Client: The target is a Beta/Gamma crystallin from an unclassified Streptomyces.

Target sequence: MALLILNRLHCNETTDGPGADDIYIKVGNERVWGEQEFGDEQERNIGVSRLFGSKVRVAVWEGDDAPSLDDRIGAFWVHSSQVGDGEQAEALTGDGSHYDLYYTVVAE

Starting antibody Fv: VH: QVQLQESGAGLVKPSETLSLTCGVAGGSMSNYYWSWIRQPPGKGLEWIGEILHDGKADYNPSLKSRVTISVDTSKSQFSLKLSSVTAADTAVYYCARSEIIGRRAEMTSYWGQGTLVTVSS VL: DIQMTQSPSILSASVGDRVTITCRASQSIDRQLAWYQQKPGKAPTLVIYDASTLQSGVPSRFSGTESGTEFTLTISSLQPDDFATYYCQQLFDYPETFGQGTKLEIK

Folding the sequences together gives this model.
């Protein structure tokens, strides 16, 4: 098993539309963090970890009242081969936004 | 150009272990996912699981208690073992290679020809 | 598990027809869907990945589209070589489940 550690999420720019973003994060199909409110230039620590096998999908979502608009800031695969690579960042740009998700993969 | 070839016994007795090997030719095993998929005769496809070259695997929860996938990069091979088989495990078994494009999309473009395994007394 | 519901189960059509095959996911899968063609006695072959990206070597009469959780494979002008069974597969989360298949029969 490998261990995914979600370190922090930085918002450079919120989604198109009115108001702040309400952000949650899924690892696989599990909501592991959020909702948390973001405005432009805000950053929040995450501090959660999850075990996984060969790869796991990480998805960053913006919540709202419309089910089809629970659509995403972005999603990507994290691989067990990233063990030992230190802190990584993934840029996520859905719905006109820009978030940077910082994470680390370690051996269990 | 990568080529995949399944091999192993085509007939397995009930309660025994099904064991298959996929030989990989024409490419490295690193940076790809190596999958097993099965198809019962006249039925659809079922994803069994996959393994990365580091030996870390993920399995279909419906089979997880009975399945092991292993990799031997020195032989360019990966394998499937399915224990305690019944007639329901009779299927064509495929090995396949998957690739992640730009960290986001998964593509499974190389498949073995498939091998039929029959579970019969 | 993410369920993939494919329709129709059987589709009969003539050479030259436009045909559509639909796959619905039980939740959002972020366009992580592939389409496969399988001829009798053969392994599946990849047609489309990432919902709409055509695999190298696949004829341009094939296309994929999506709306929400509904995914569609379209063949704009059916050819004799297109007689096959078609499967969708979600690649969003494990297990990477397939639809049950659509058999495309030529009238």
């Amino acid at each position: 098993m490998a261990l995914l550690i979600l370190n922090r999420l930085h918002c450079n720019e919120t989604t198109d539309g009115p108001g702040a973003d309400d952000i949650y994060i899924k690892v696989g199909n599990e909501r592991v963090w959020g909702e948390q409110e973001f405005g432009d230039e805000q950053e929040r620590n995450i501090g959660v970890s999850r075990l996984f096998g060969s790869k796991v999908r990480v998805a960053v979502w913006e919540g709202d009242d419309a089910p089809s608009l629970d659509d995403r800031i972005g999603a990507f695969w994290v691989h067990s081969s990233q063990v030992g690579d230190g802190e990584q960042a993934e840029a996520l740009t859905g719905d006109g936004s820009h978030y940077d998700l910082y994470y680390t993969v370690v051996a269990e | 150009q990568v080529q995949l070839q399944e091999s192993g016994a085509g007939l397995v007795k009930p309660s025994e272990t099904l064991s298959l090997t996929c030989g990989v030719a024409g490419g490295s095993m690193s940076n790809y996912y190596w999958s097993w998929i099965r198809q019962p005769p006249g039925k659809g496809l079922e994803w069994i699981g996959e393994i990365l070259h580091d030996g870390k695997a993920d399995y279909n929860p419906s089979l997880k208690s009975r399945v092991t996938i292993s990799v031997d990069t020195s032989k360019s091979q990966f394998s499937l073992k399915l224990s305690s088989v019944t007639a329901a495990d009779t299927a064509v078994y495929y090995c396949a290679r998957s690739e992640i494009i730009g960290r986001r999309a998964e593509m499974t473009s190389y498949w073995g020809q498939g091998t039929l395994v029959t579970v019969s007394s | 598990d993410i369920q993939m519901t494919q329709s129709p189960s059987i589709l009969s059509a003539s050479v030259g027809d436009r045909v559509t095959i639909t796959c619905r996911a039980s939740q959002s899968i972020d366009r992580q869907l592939a389409w496969y063609q399988q001829k009798p006695g053969k392994a599946p072959t990849l047609v489309i990945y990432d919902a709409s990206t055509l695999q190298s070597g696949v004829p341009s009469r094939f296309s994929g589209t999506e709306s929400g959780t509904e995914f569609t494979l379209t063949i704009s002008s059916l050819q004799p070589d297109d007689f096959a069974t078609y499967y969708c597969q979600q690649l969003f989360d494990y297990p990477e489940t397939f639809g049950q298949g659509t058999k495309l029969e030529i009238k």

Consultant: All the structures and binding outcomes here are computed predictions, not measurements.

Client: Numbering each chain sequentially, with H: for heavy, L: for light and no prefix for the target, what does H:Tyr33Gly in CDR-H1 do?

Consultant: It is predicted to be damaging, so the starting design remains the current lead. The tyrosine lies against Ser54, Lys55 and His79, and hydrogen-bonds to His79 and the Ser54 backbone. Glycine has no side chain and keeps no lasting contact, and H:Leu52 also comes away from Ser81. Leaving this patch uncovered probably explains the loss.

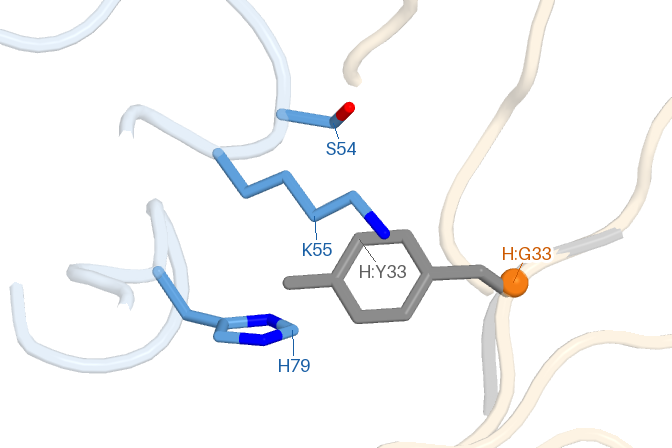
H:Tyr33Gly is shown with the old side chain in gray, the new residue in orange, and target Ser54, Lys55 and His79 in blue. The close-ups each come from a single predicted structure, whose polar contacts are dashed; some don't hold up in repeat predictions, and the text doesn't count them.

Client: What about L:Phe92Leu in CDR-L3?

Consultant: This change is computed to be favorable, and the mutant becomes the current lead. Phenylalanine rests on Arg57 and hydrogen-bonds to it through its backbone. Leucine gives up that bond but touches Asn29 as well as Arg57. Nearby, L:Asp30 gains a salt bridge to Arg57 and contact with Trp61, which L:Ser28 loses. The smaller side chain may let the light-chain loops settle better around Arg57.

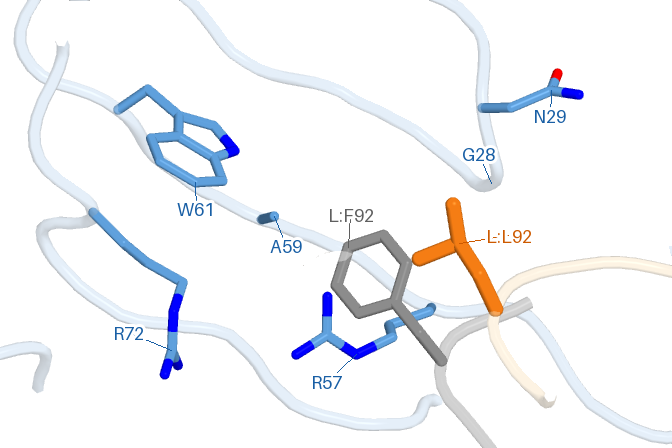
L:Phe92Leu is shown with target Asn29, Arg57, Trp61 and Arg72.

Client: How do H:Tyr33Phe, H:Glu106Leu in CDR-H3 and L:Gln32Glu in CDR-L1 fare together?

Consultant: The combination is predicted to be advantageous, and all three enter the current lead. H:Phe33 loses the hydrogen bond to His79, but its ring still covers Ser54, Lys55 and His79. H:Leu106 trades a salt bridge with Lys55 for packing against Lys55 and Trp77, whose carbon chain and ring both suit a nonpolar partner. L:Glu32 stays against Arg57 and adds a salt bridge. Since the changes arrive together, none can take the credit alone.

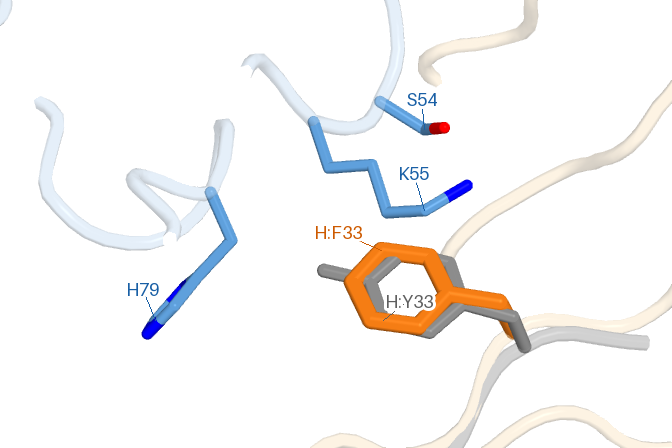
H:Tyr33Phe is shown with target Ser54, Lys55 and His79.

Client: What happens with L:Leu91Ile in CDR-L3?

Consultant: It is predicted to be tolerated, without a gain, so the current lead keeps leucine. Either isomer only grazes Trp77, which may be why the branching matters little. Elsewhere, L:Asp30 loses its salt bridge to Arg57, while the H:Arg104 backbone gains a hydrogen bond to that residue.

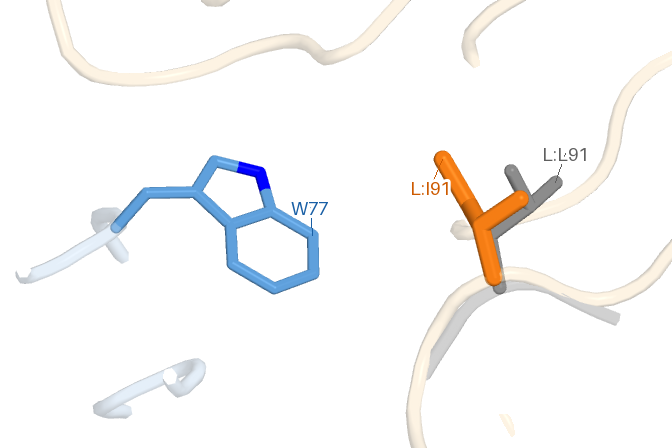
L:Leu91Ile is shown beside target Trp77.

Client: And L:Asp93Lys, in the same loop?

Consultant: That one is computed to be unfavorable and is dropped. Aspartate sits against the target loop at Gly28 and Asn29, hydrogen-bonding to the Asn29 backbone, whereas lysine only brushes Asn29. Some heavy-chain hydrogen bonds also go, including that from H:Glu50 to Ser54. A long, positive side chain may be a poor fit for a binder loop that also faces Lys55 and Arg57.

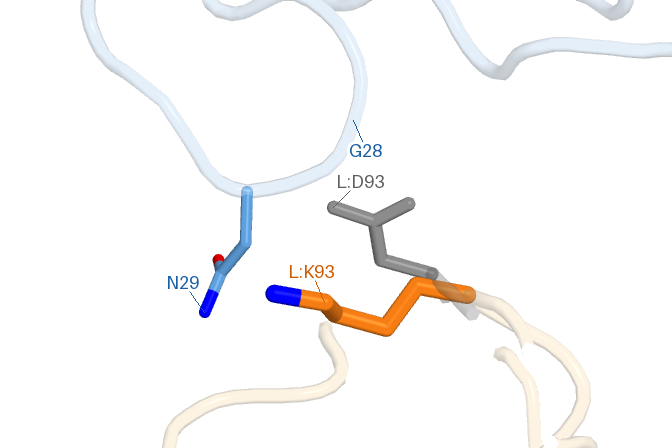
L:Asp93Lys is shown with target Gly28 and Asn29.

Client: What comes of combining H:Glu50Arg in CDR-H2, H:Arg104Asn in CDR-H3 and L:Gln27Asp in CDR-L1?

Consultant: This mutant is predicted to be severely damaging, and the current lead stands. Its position on the target is too uncertain to describe new contacts. In the lead, H:Glu50 pairs with Lys55 and hydrogen-bonds to Ser54. H:Arg104 pairs with Glu90 and bonds to the backbones of Ala75 and Ala91, while L:Gln27 hardly reaches Asn29. H:Arg50 could repel Lys55, and H:Asn104 lacks arginine's reach and charge, but the separate effects are unknown.

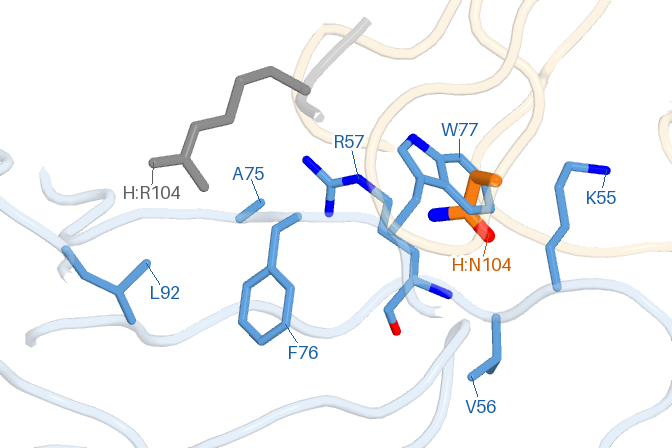
H:Arg104Asn is laid onto the earlier design's pose, with target Arg57, Ala75, Phe76 and Trp77 among the residues drawn.

Client: How does L:Tyr94Asp in CDR-L3 do?

Consultant: It is computed to be about neutral and is not carried forward. Tyrosine hydrogen-bonds to Ser54 and Lys55, whereas the shorter aspartate holds no stable contact, even with a charge that complements lysine. The salt bridge from H:Arg104 to Glu90 disappears too. The contacts do not explain why these losses cost so little.

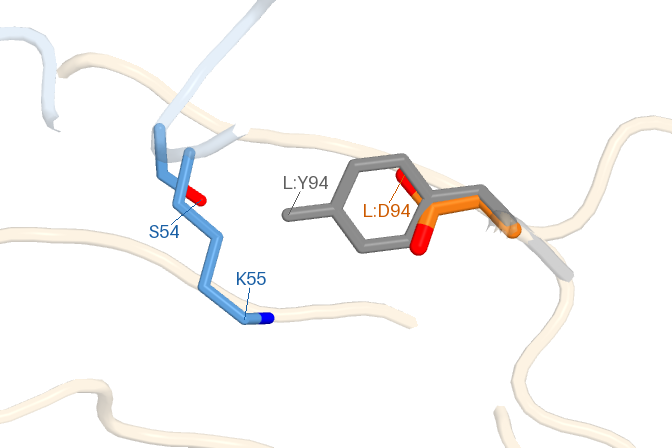
L:Tyr94Asp is shown with target Ser54 and Lys55.

Client: What does L:Asp30Trp in CDR-L1 do?

Consultant: Tryptophan is predicted to be damaging here, so aspartate stays. L:Asp30 touches Trp61 and forms salt bridges with Arg57 and Arg72. The indole spreads over Ala59, Trp61, Arg72, Gly74 and Ala75, but cannot form a salt bridge, and L:Leu92 loses touch with Asn29. Between these arginines, broader packing seems a poor substitute for negative charge.

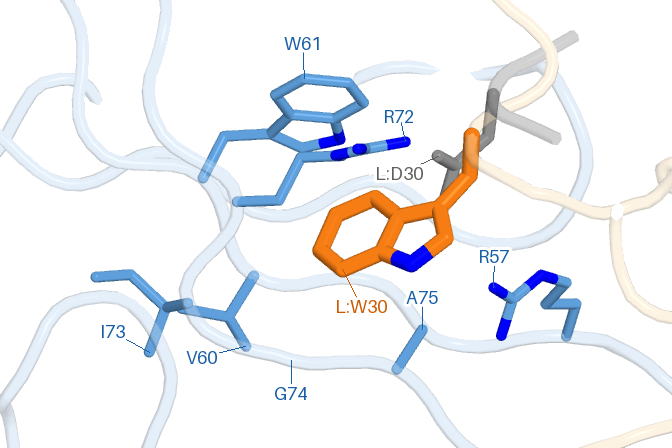
L:Asp30Trp is shown with target Arg57, Trp61, Arg72, Gly74 and Ala75.

Client: What about H:Leu106Arg, L:Glu32Gln and L:Leu92Ser together?

Consultant: They are computed to be strongly unfavorable, and none is kept. No reliable bound arrangement emerges, so the explanation is inferred from the current lead. H:Arg106 would put positive charge where leucine meets Lys55 and Trp77. L:Gln32 would remove a salt bridge to Arg57, and the small, polar L:Ser92 would offer less surface to Gly28, Asn29 and Arg57. Any or all could contribute.

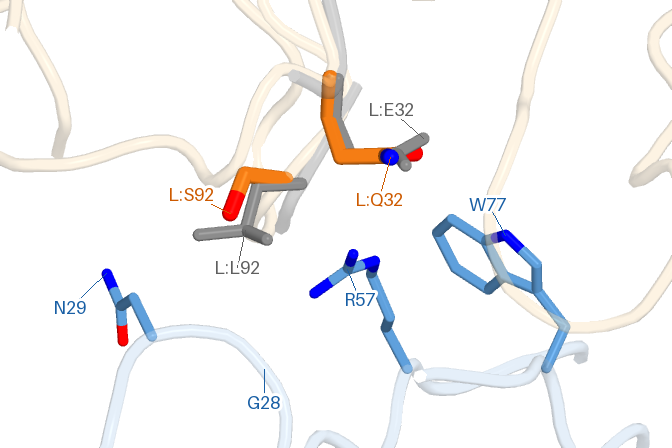
L:Leu92Ser and L:Glu32Gln are laid onto the earlier design's pose, with target Gly28, Asn29, Arg57 and Trp77.

Client: And L:Glu32Ser with L:Leu91His and L:Leu92Phe?

Consultant: This set is predicted to be tolerated, roughly level with the current lead, which stays in place. L:Ser32 loses the salt bridge and scarcely reaches Arg57. L:His91 skims Trp77 as leucine does, and L:Phe92 keeps Arg57 but leaves Gly28 and Asn29. H:Arg104 also loses its pairing with Glu90. The contacts do not account for the even result, which cautions against treating L:Glu32 or L:Leu92 as essential.

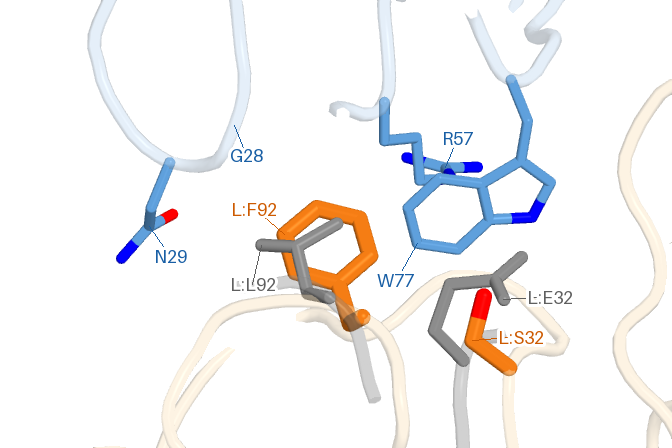
L:Leu92Phe and L:Glu32Ser are shown with target Gly28, Asn29, Arg57 and Trp77.

Client: How does the mutant with H:Glu50Trp, H:Leu106Trp and, in CDR-L1, L:Arg31Trp compare?

Consultant: It is predicted to be highly damaging and is set aside. It cannot be placed on the target with any certainty. Replacing L:Arg31 removes a positive charge near Arg72, which might help by itself. However, H:Trp50 cannot keep the salt bridge to Lys55, and large rings at H:50 and H:106 may crowd that lysine. The blame cannot be assigned to one change.

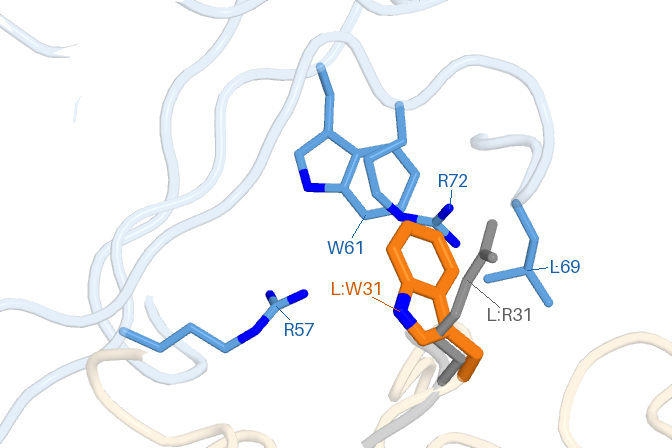
L:Arg31Trp is laid onto the earlier design's pose, with target Arg57, Trp61, Leu69 and Arg72.

Client: What happens with H:Asp54Arg in CDR-H2?

Consultant: The charge reversal is computed to be roughly neutral, and the current lead is unchanged. Aspartate hydrogen-bonds to Ser80 and the Ser81 backbone in a short helix, while arginine finds no lasting partner. H:Leu52 shifts from those serines to Ser54 and His79, and H:Lys56 gains contact with Gly53. That rearrangement may offset the lost bonds.

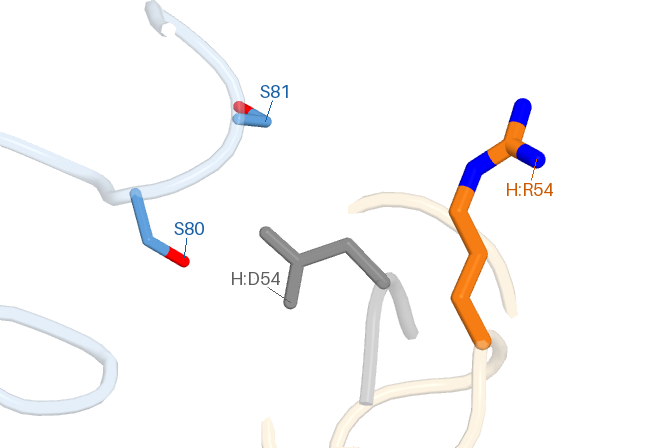
H:Asp54Arg is shown with target Ser80 and Ser81.

Client: And H:Ala105Ile in CDR-H3?

Consultant: Isoleucine is predicted to be advantageous, making this mutant the current lead. Neither residue holds a contact with the target, but the neighbors shift. H:Arg103 gives up Glu90 and Tyr103 for a hydrogen bond to Gln82. H:Arg104 gains packing against Glu90 and loses its backbone bond to Trp77. The branched side chain may shape or steady the loop, though the contacts alone do not explain the gain.

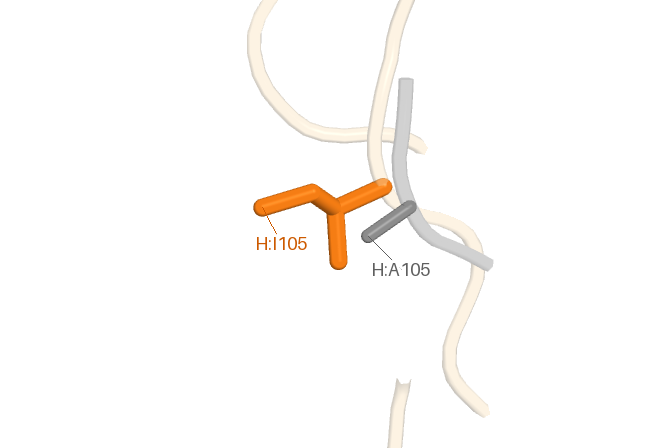
H:Ala105Ile is shown with no target residue close enough to be drawn.

Client: What does L:Asp30Tyr do?

Consultant: This change is computed to be unfavorable, so the current lead keeps aspartate. Tyrosine hydrogen-bonds to Lys26 and still lies against Arg57 and Trp61, but the salt bridges to Arg57 and Arg72 are gone. CDR-L3 also loses contacts with Gly28 and Asn29. As with tryptophan, lost charge is a likely cause, and the added bulk may disturb the neighboring loop.

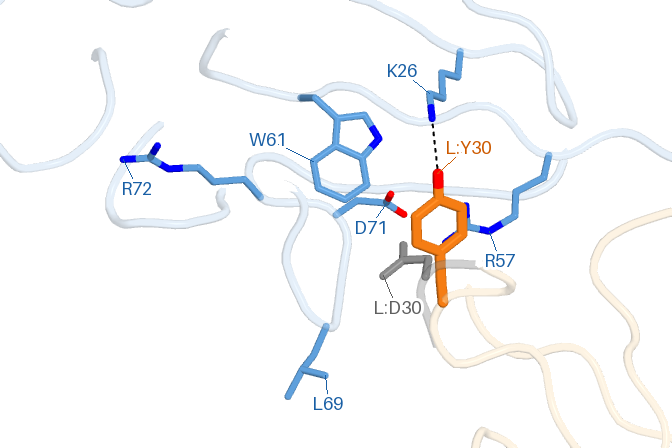
L:Asp30Tyr is shown with target Lys26, Arg57, Trp61 and Arg72.

Client: How about L:Asp93Asn?

Consultant: Asparagine is predicted to be tolerated, but brings no gain and is not adopted. It only brushes Gly28 and Asn29, losing aspartate's hydrogen bond to the Asn29 backbone. Since lysine loses that bond too, its penalty more likely reflects positive charge or length than the missing aspartate contacts.

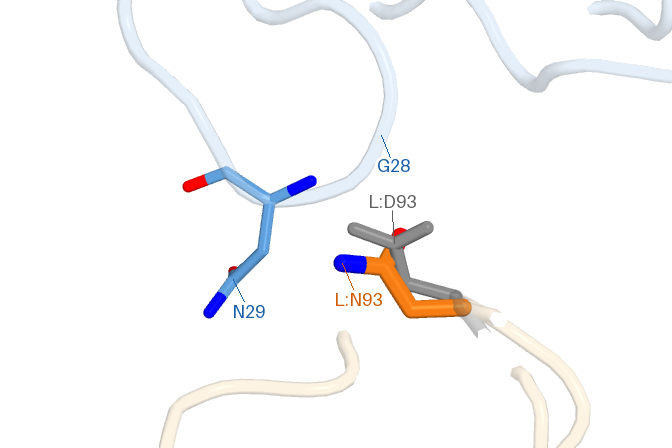
L:Asp93Asn is shown with target Gly28 and Asn29.

Client: Which design is best overall?

Consultant: It is the current lead, carrying H:Tyr33Phe, H:Ala105Ile, H:Glu106Leu, L:Gln32Glu and L:Phe92Leu. Its binding is computed to be far more favorable than the starting design's, and its interface is predicted with confidence.

Final design: VH: QVQLQESGAGLVKPSETLSLTCGVAGGSMSNYFWSWIRQPPGKGLEWIGEILHDGKADYNPSLKSRVTISVDTSKSQFSLKLSSVTAADTAVYYCARSEIIGRRILMTSYWGQGTLVTVSS VL: DIQMTQSPSILSASVGDRVTITCRASQSIDRELAWYQQKPGKAPTLVIYDASTLQSGVPSRFSGTESGTEFTLTISSLQPDDFATYYCQQLLDYPETFGQGTKLEIK

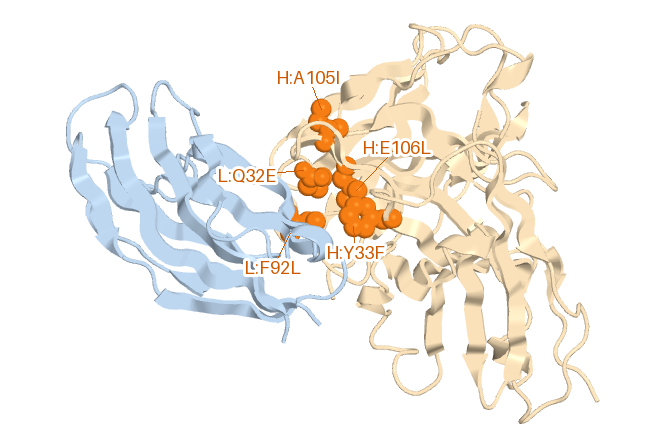
The whole final complex is shown with the target in pale blue, the binder in pale orange, and side chains that differ from the start as orange spheres.

Client: What does this target want from a binder?

Consultant: The predictions favor acidic side chains facing the basic strand residues Lys55, Arg57 and Arg72. The clearest case is L:Asp30, which does better than either aromatic replacement. H:Glu50 and L:Glu96 pair with Lys55, and L:Glu32 with Arg57, while H:Arg104 supplies the opposite charge for Glu90, though none of these is tested alone.

They also favor an aromatic ring at H:33 over Ser54, Lys55 and His79, and medium-sized nonpolar residues elsewhere: leucine at L:92 against Asn29 and Arg57, isoleucine at H:105 within CDR-H3 and, as part of a combination, leucine at H:106 against Lys55 and Trp77. H:54, L:91 and L:94 appear more forgiving.

The predictions argue against stripping the side chain from H:33, putting a bulky aromatic at L:30 or placing lysine at L:93. The poorest mutants all bring arginine or tryptophan to H:50 or H:106, so positive charge or bulk beside Lys55 looks worth avoiding, although other changes accompany it each time.